The target is an SCP2 domain-containing protein from an unclassified Marinomonas, possibly a single domain of it.

Target sequence: MSNSKQVFDSMVERFDAEEADDMEAVFQFELDDADDYHIAINEGACTLAEGEHDDATVTLSMDLETLKDIMSGELDGMAAFMQGKIKADGDIMLATKLNQIFPQ

Starting minibinder sequence: SFDFEETIKNPENKERGLAFMEALKQEWKRNGGKLAEKYLRDMRAFVDVYPESRSRYEEVLEA

A model of the two together, with the target as the first chain:
Amino acid sequence: MSNSKQVFDSMVERFDAEEADDMEAVFQFELDDADDYHIAINEGACTLAEGEHDDATVTLSMDLETLKDIMSGELDGMAAFMQGKIKADGDIMLATKLNQIFPQ
Amino acid sequence: SFDFEETIKNPENKERGLAFMEALKQEWKRNGGKLAEKYLRDMRAFVDVYPESRSRYEEVLEA
């Protein structure tokens, strides 16, 4: 398995609490080529954990390269969705906010 | 930068575009009839490319 944990640790470190101030969501990340993680966001705080969450608000499926491209700012989250690089199940509006919530 | 209008002109992307438009309408309903200007532009572009969808989103665009 690839080192997806380092990407997720970086995402959480960069988490923008002000952008997520009124957000209550659970992002489930399912990676084709790396371990899965979920990030729970509640009132400006986030919690990262490995595996599957029982109550994800949105499940985002992608490969690790796509995740890295989004988190580096090379690829916009809405563009990724529209190009089919992310598959989203649930509240797909949350995919469009990834670059705002987790800026580079 | 990402060009939404050009992207949805490709018919392979129509269904994902429609899913996004439905999500925008739900967001508009949840936020008391409000939607960010960038999303209104995307919705107008979608309706222009797919005029058969206009009646579905007219309520949002004319609010």

All the structures and outcomes here come from computer predictions, and none has been measured.

The first trial is A23->Y, in the binder's helix 2, where the alanine rests against the target's I92 and M93. With this swap, binding is expected to decrease relative to the starting design. The variant cannot be placed on the target reliably, so its contacts are unknown. A plausible reading is that this spot has room for a methyl group but not an aromatic ring. The starting sequence remains the working design, the best so far and the basis for the next swap.

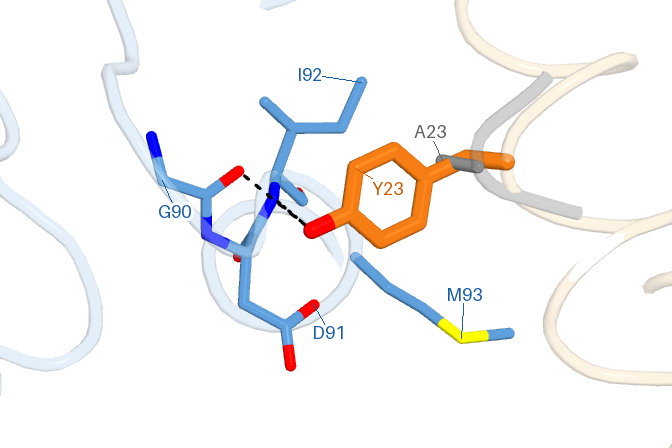
A23->Y near the target's G90, D91, I92 and M93, with the old side chain gray, the new one orange and target residues blue. Throughout, dashed lines are the polar contacts of just the one model drawn; a bond that most other predictions lack is treated as absent in the text.

K38->E reverses a charge in helix 3, where the lysine only grazes the target's Q100. The variant is predicted to match the working design, and the lysine stays. The glutamate finds no lasting partner on the target. With so little contact before or after, the sign of the charge probably matters little here.

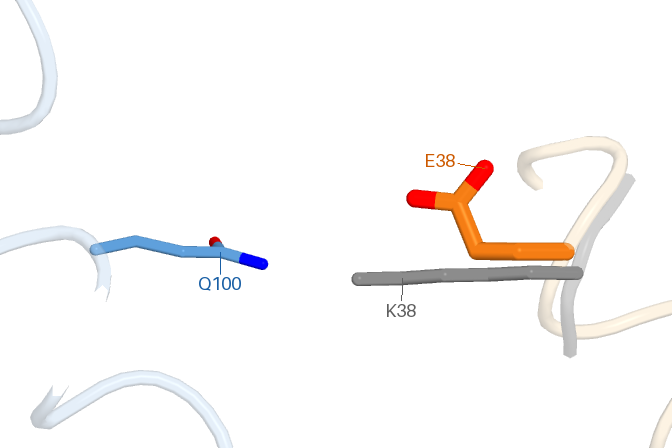
K38->E beside the target's Q100.

I8->F puts an aromatic ring in helix 1, replacing an isoleucine that brushes the target's M82. The swap is expected to weaken binding greatly and is dropped. No trustworthy model of the complex emerges, so contacts cannot explain the loss. One possibility is that the ring disturbs the binder's own packing, which can matter even where a residue hardly reaches the target.

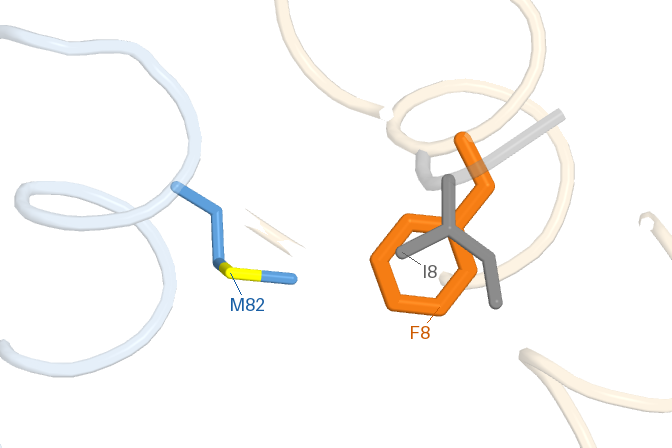
I8->F near the target's M82.

L24->V shortens a helix 2 side chain that lies against the target's M93. Judged against the working design, the predicted hold is neither firmer nor looser, so leucine is retained. Valine still reaches M93, suggesting that a smaller nonpolar group can do the same job.

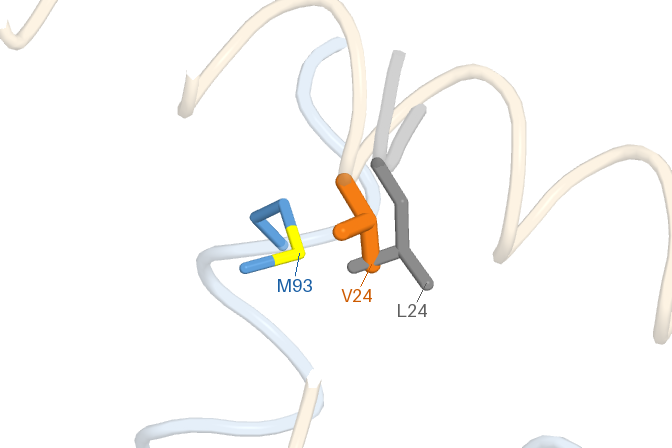
L24->V next to the target's M93.

L24->K gives that same neighbor of M93 a long, positively charged side chain. In the prediction, this variant binds less strongly than the working design, and it is set aside. Its position on the target is too uncertain to read contacts from. Taken with the valine result, this suggests that nonpolar character matters more than exact size: a charged group is costly to shield from water against a methionine.

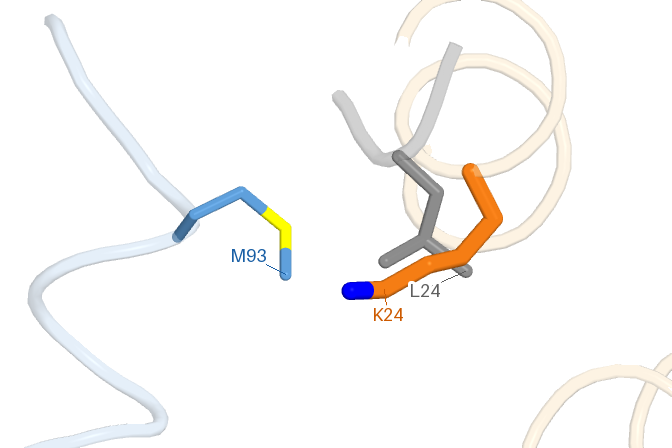
L24->K next to the target's M93.

D42->V replaces a helix 3 aspartate that makes only glancing contact with the target's M78. Predicted binding moves upward, and the variant becomes the working design. Valine now sits against M78, probably a better partner for the methionine than a carboxylate that prefers water. Other contacts shift too. The binder's F20 trades M93 for M82 and its E27 reaches M93, while its F4 loses M78 and its R16 no longer nestles against M82. The gain may partly reflect this resettling.

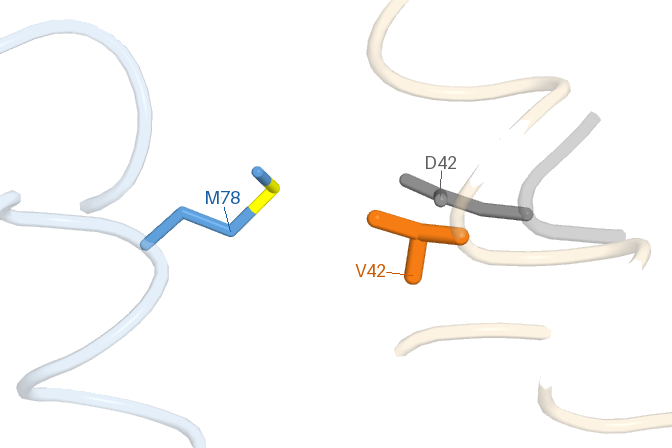
D42->V beside the target's M78.

E27->I removes an acid from helix 2, where the glutamate now leans on the target's M93. Once this swap is made, binding is expected to fall below that of the working design, so glutamate stays. Isoleucine keeps the M93 contact, and the binder's F20 and A23 pick up M93 and I92 respectively. However, the binder's V42 leaves M78 and its Y39 loses a hydrogen bond to the target's T96. The target's K97 is nearby, so the negative charge may be worth more here than extra nonpolar surface.

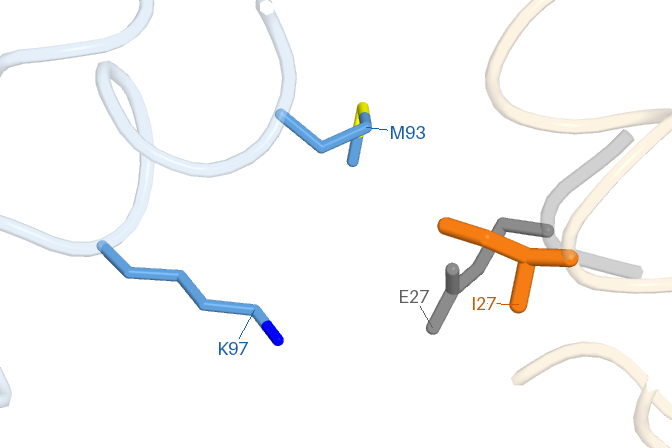
E27->I near the target's M93 and K97.

F20->L changes a central residue of helix 2, whose ring touches the target's M78, F81, M82 and T96. This variant is predicted to outperform the working design by a wide margin and takes its place, carrying V42 along. Leucine gives up T96 but keeps the other three partners. Around it, the binder's F4 regains M78, its R16 regains M82 and its A23 regains I92. The likely explanation is that the ring is somewhat too bulky, and that leucine fills the same nonpolar site while letting its neighbors settle against the target.

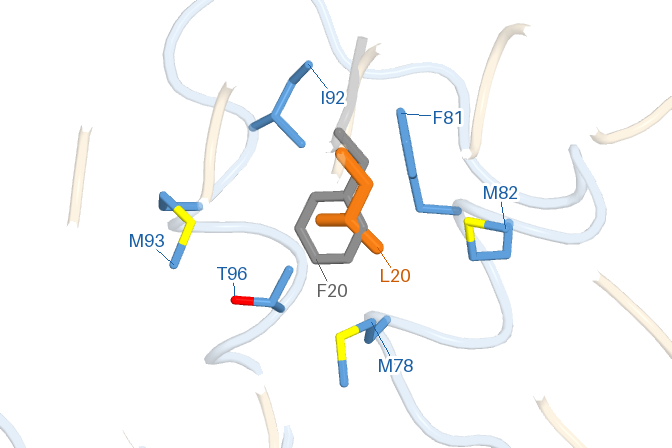
F20->L among the target's M78, F81, M82, I92, M93 and T96.

T7->W greatly enlarges a helix 1 residue that rests on the target's M82. The swap is expected to weaken binding sharply and is not kept. Tryptophan touches both M82 and Q83, and it forms a hydrogen bond to the M82 backbone. Yet the binder's R16 loses its own bond to that backbone, and its K38 loses one to the target's Q100. The large indole appears to win local contacts by displacing others, so a busier side chain need not mean a better interface.

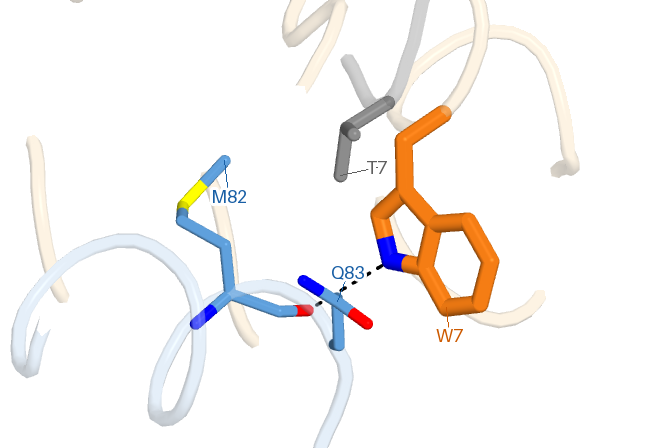
T7->W beside the target's M82 and Q83.

L20->I exchanges the leucine lying against the target's M78, F81 and M82 for its isomer. Compared with the working design, the modelled grip is much looser, and leucine stays. Of those three partners, isoleucine keeps only F81. The binder's F2 gains M82, but its R16 loses the target's G84, and its K38 loses hydrogen bonds to the T96 backbone and Q100. Isoleucine branches closer to the backbone than leucine does, which probably puts its bulk where it cannot reach the two methionines. With phenylalanine also less favored, this site seems to select for shape.

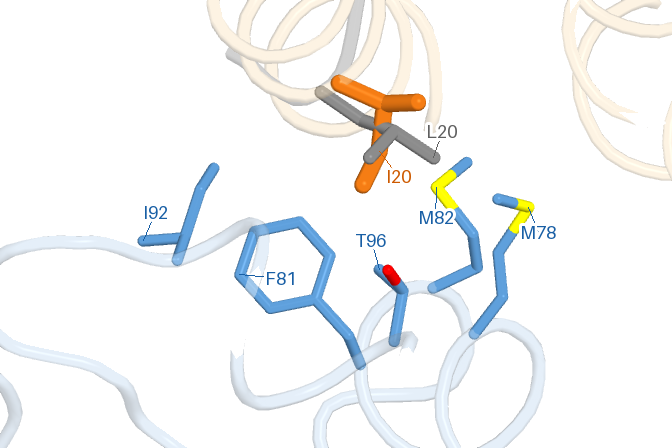
L20->I among the target's M78, F81, M82, I92 and T96.

A23->G strips away the methyl group that meets the target's I92 and M93. The variant appears, by prediction, to bind less strongly than the working design, which keeps its alanine. Glycine hardly reaches M93 and misses I92. Although the binder's F2 gains M82, its F4, T7 and L20 lose M78, M82 and F81 respectively. Glycine both leaves a gap and tends to destabilize helices. Since tyrosine also fares worse, the position seems to call for a small side chain, with alanine's methyl about enough.

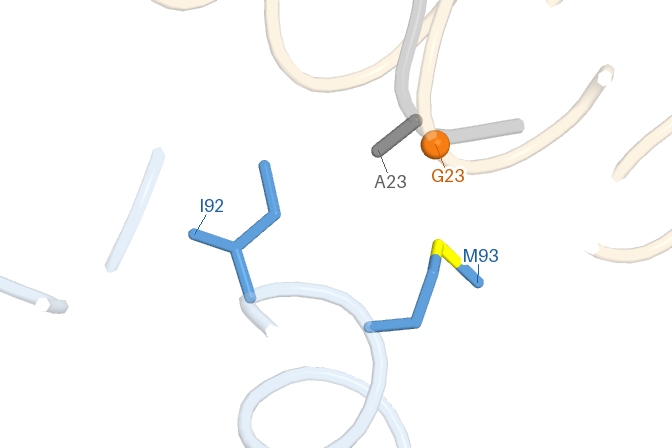
A23->G near the target's I92 and M93.

E27->R reverses the charge of a residue that, in the current working design, touches the target's M93 and forms a salt bridge with its K97. The predicted direction for binding is steeply downward, and the swap is discarded. Arginine brings a positive charge close to K97, presumably turning attraction into repulsion. The binder's F2 picks up M78 and M82, but its F4 loses M78, its L20 loses F81 and its K38 loses the bond to the T96 backbone. Electrostatics would explain why this swap costs so much when neutral isoleucine, on an earlier design, costs less.

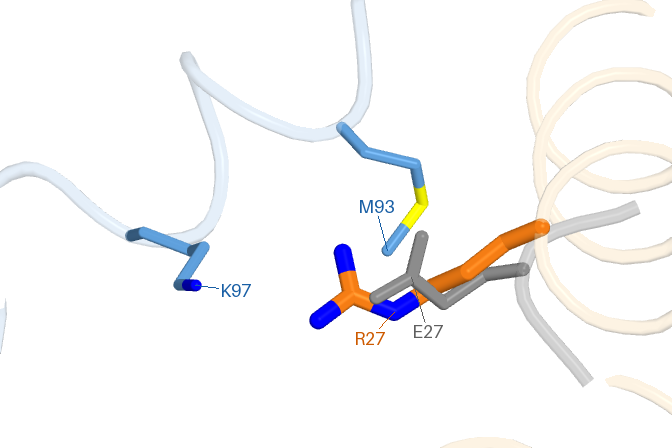
E27->R near the target's M93 and K97.

T7->I returns to the helix 1 threonine on the target's M82. With this swap in place, binding is expected to increase, and the variant becomes the working design, with V42 and L20 retained. Isoleucine spreads across the target's A79, M82 and Q83, and the binder's K38 gains a contact with M78. Like threonine, isoleucine branches near the backbone, but it has an ethyl group in place of the hydroxyl. That modest extension probably covers more nonpolar surface without the disruption seen with tryptophan.

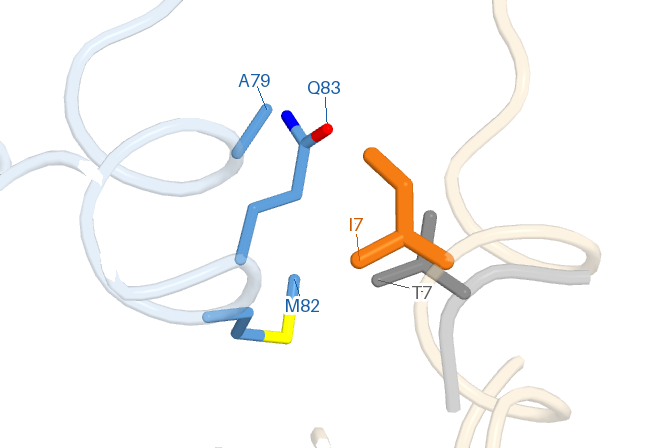
T7->I against the target's A79, M82 and Q83.

K14->E reverses a charge in helix 2, at a lysine with no persistent target contact. The variant's predicted standing is level with the working design, and it is not adopted. Glutamate also stays clear of the target. Charge reversal probably matters little without a partner nearby, in contrast to position 27.

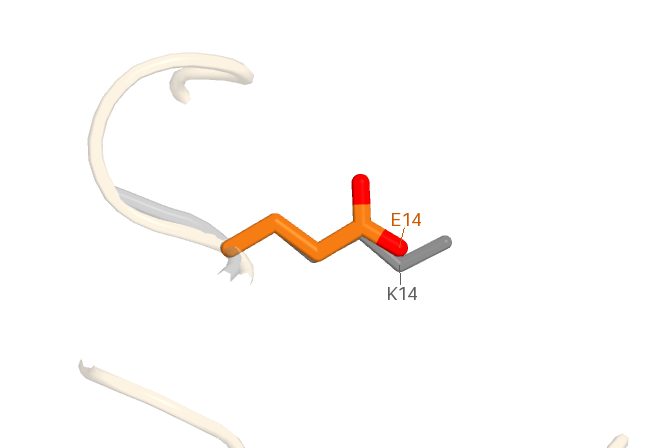
K14->E, with no target residue close enough to be drawn.

E27->W places a large aromatic group where glutamate lies against the target's M93. The swap is expected to weaken binding, so glutamate remains. Tryptophan touches both M93 and K97, and the binder's R16 gains a hydrogen bond to the F81 backbone. Farther away, the binder's F2 loses the target's D76, and its F4 loses M78 and A79, hinting that the bulk shifts the whole binder. All three replacements at position 27 remove the acid and fare worse. That supports a role for negative charge near K97, although the salt bridge is not present in every model.

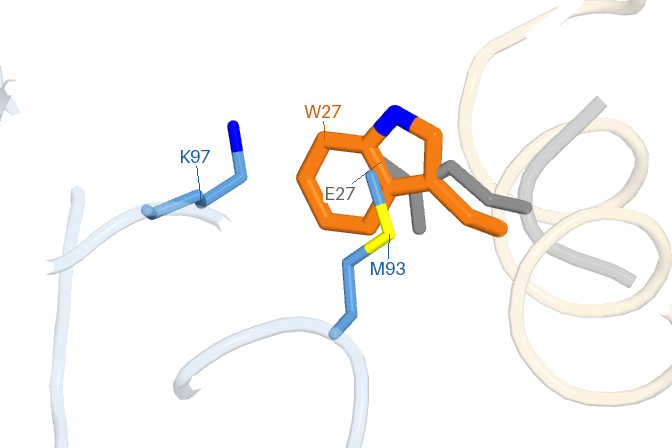
E27->W beside the target's M93 and K97.

K38->A truncates a lysine that now lies along the target's M78 and forms hydrogen bonds to the T96 backbone and Q100. Set against the working design, the computed hold is about equally firm, and the lysine is left in place. Alanine loses both bonds and only skims M78, while the binder's A19 gains the target's F81. The contacts alone do not explain so little change. Hydrogen bonds from a flexible surface lysine may add little because water offers similar ones, which would also fit the tolerance of glutamate here.

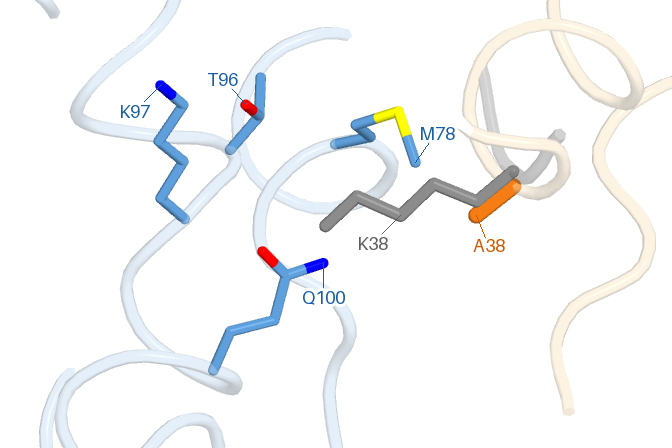
K38->A near the target's M78, T96, K97 and Q100.

A23->G is tried again, now alongside I7, with the alanine still touching the target's I92 and M93. The prediction is that this variant binds less strongly than the working design, so it is dropped. Glycine again makes only faint contact with M93. This time the binder's I8 loses M82, its E27 loses M93 and its K38 loses M78. The distant losses differ between the two glycine trials while the local loss repeats, making the missing methyl group the more convincing explanation.

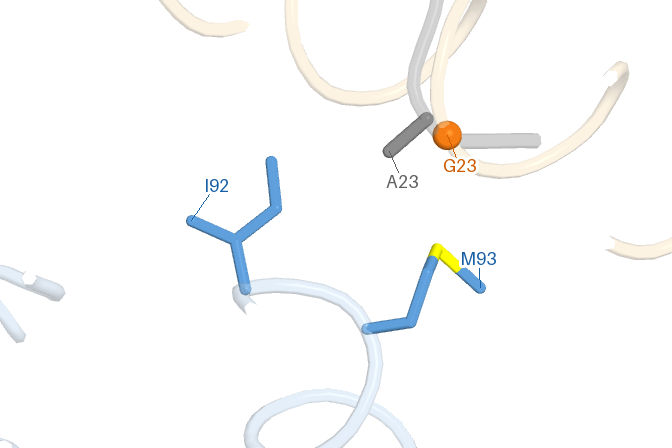
A23->G on the design carrying I7, near the target's I92 and M93.

The best design overall carries T7->I/F20->L/D42->V. It is predicted to bind far better than the starting design, and its interface is modelled with confidence.

Final sequence: SFDFEEIIKNPENKERGLALMEALKQEWKRNGGKLAEKYLRVMRAFVDVYPESRSRYEEVLEA

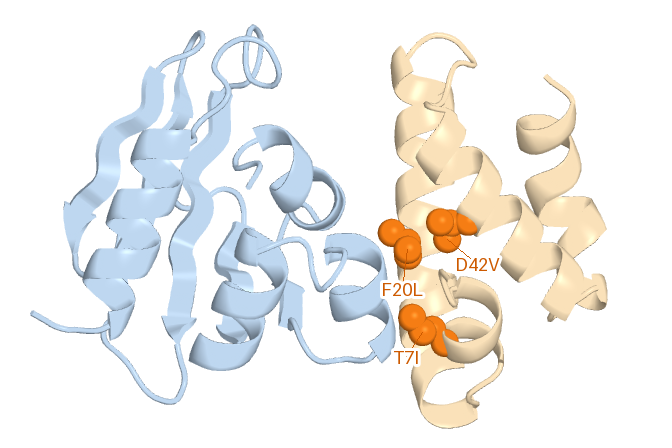
The whole final complex, with the target pale blue, the binder pale orange and the side chains that differ from the start shown as orange spheres.

The predictions favor a binder that covers the target's M78, F81, M82 and M93 with closely fitted nonpolar side chains. Leucine suits binder position 20, where it spans the first three and gives the largest predicted gain. Isoleucine at 7 covers A79, M82 and Q83, and valine at 42 meets M78. Near I92 and M93, the models prefer alanine at 23, accept leucine or valine at 24, and favor glutamate at 27, close to the target's K97. The binder's F4, R16 and Y39 also carry contacts, including hydrogen bonds from R16 to the M82 backbone and from Y39 to T96, but no swap tests their importance. Positions 14 and 38 tolerate the changes tried.

The predictions argue against large aromatics at binder positions 7, 8, 23 and 27, phenylalanine or isoleucine at 20, glycine at 23, and positive charge at 24 or 27. Overall they favor moderate side chains that fit their own site while leaving the binder's other contacts in place.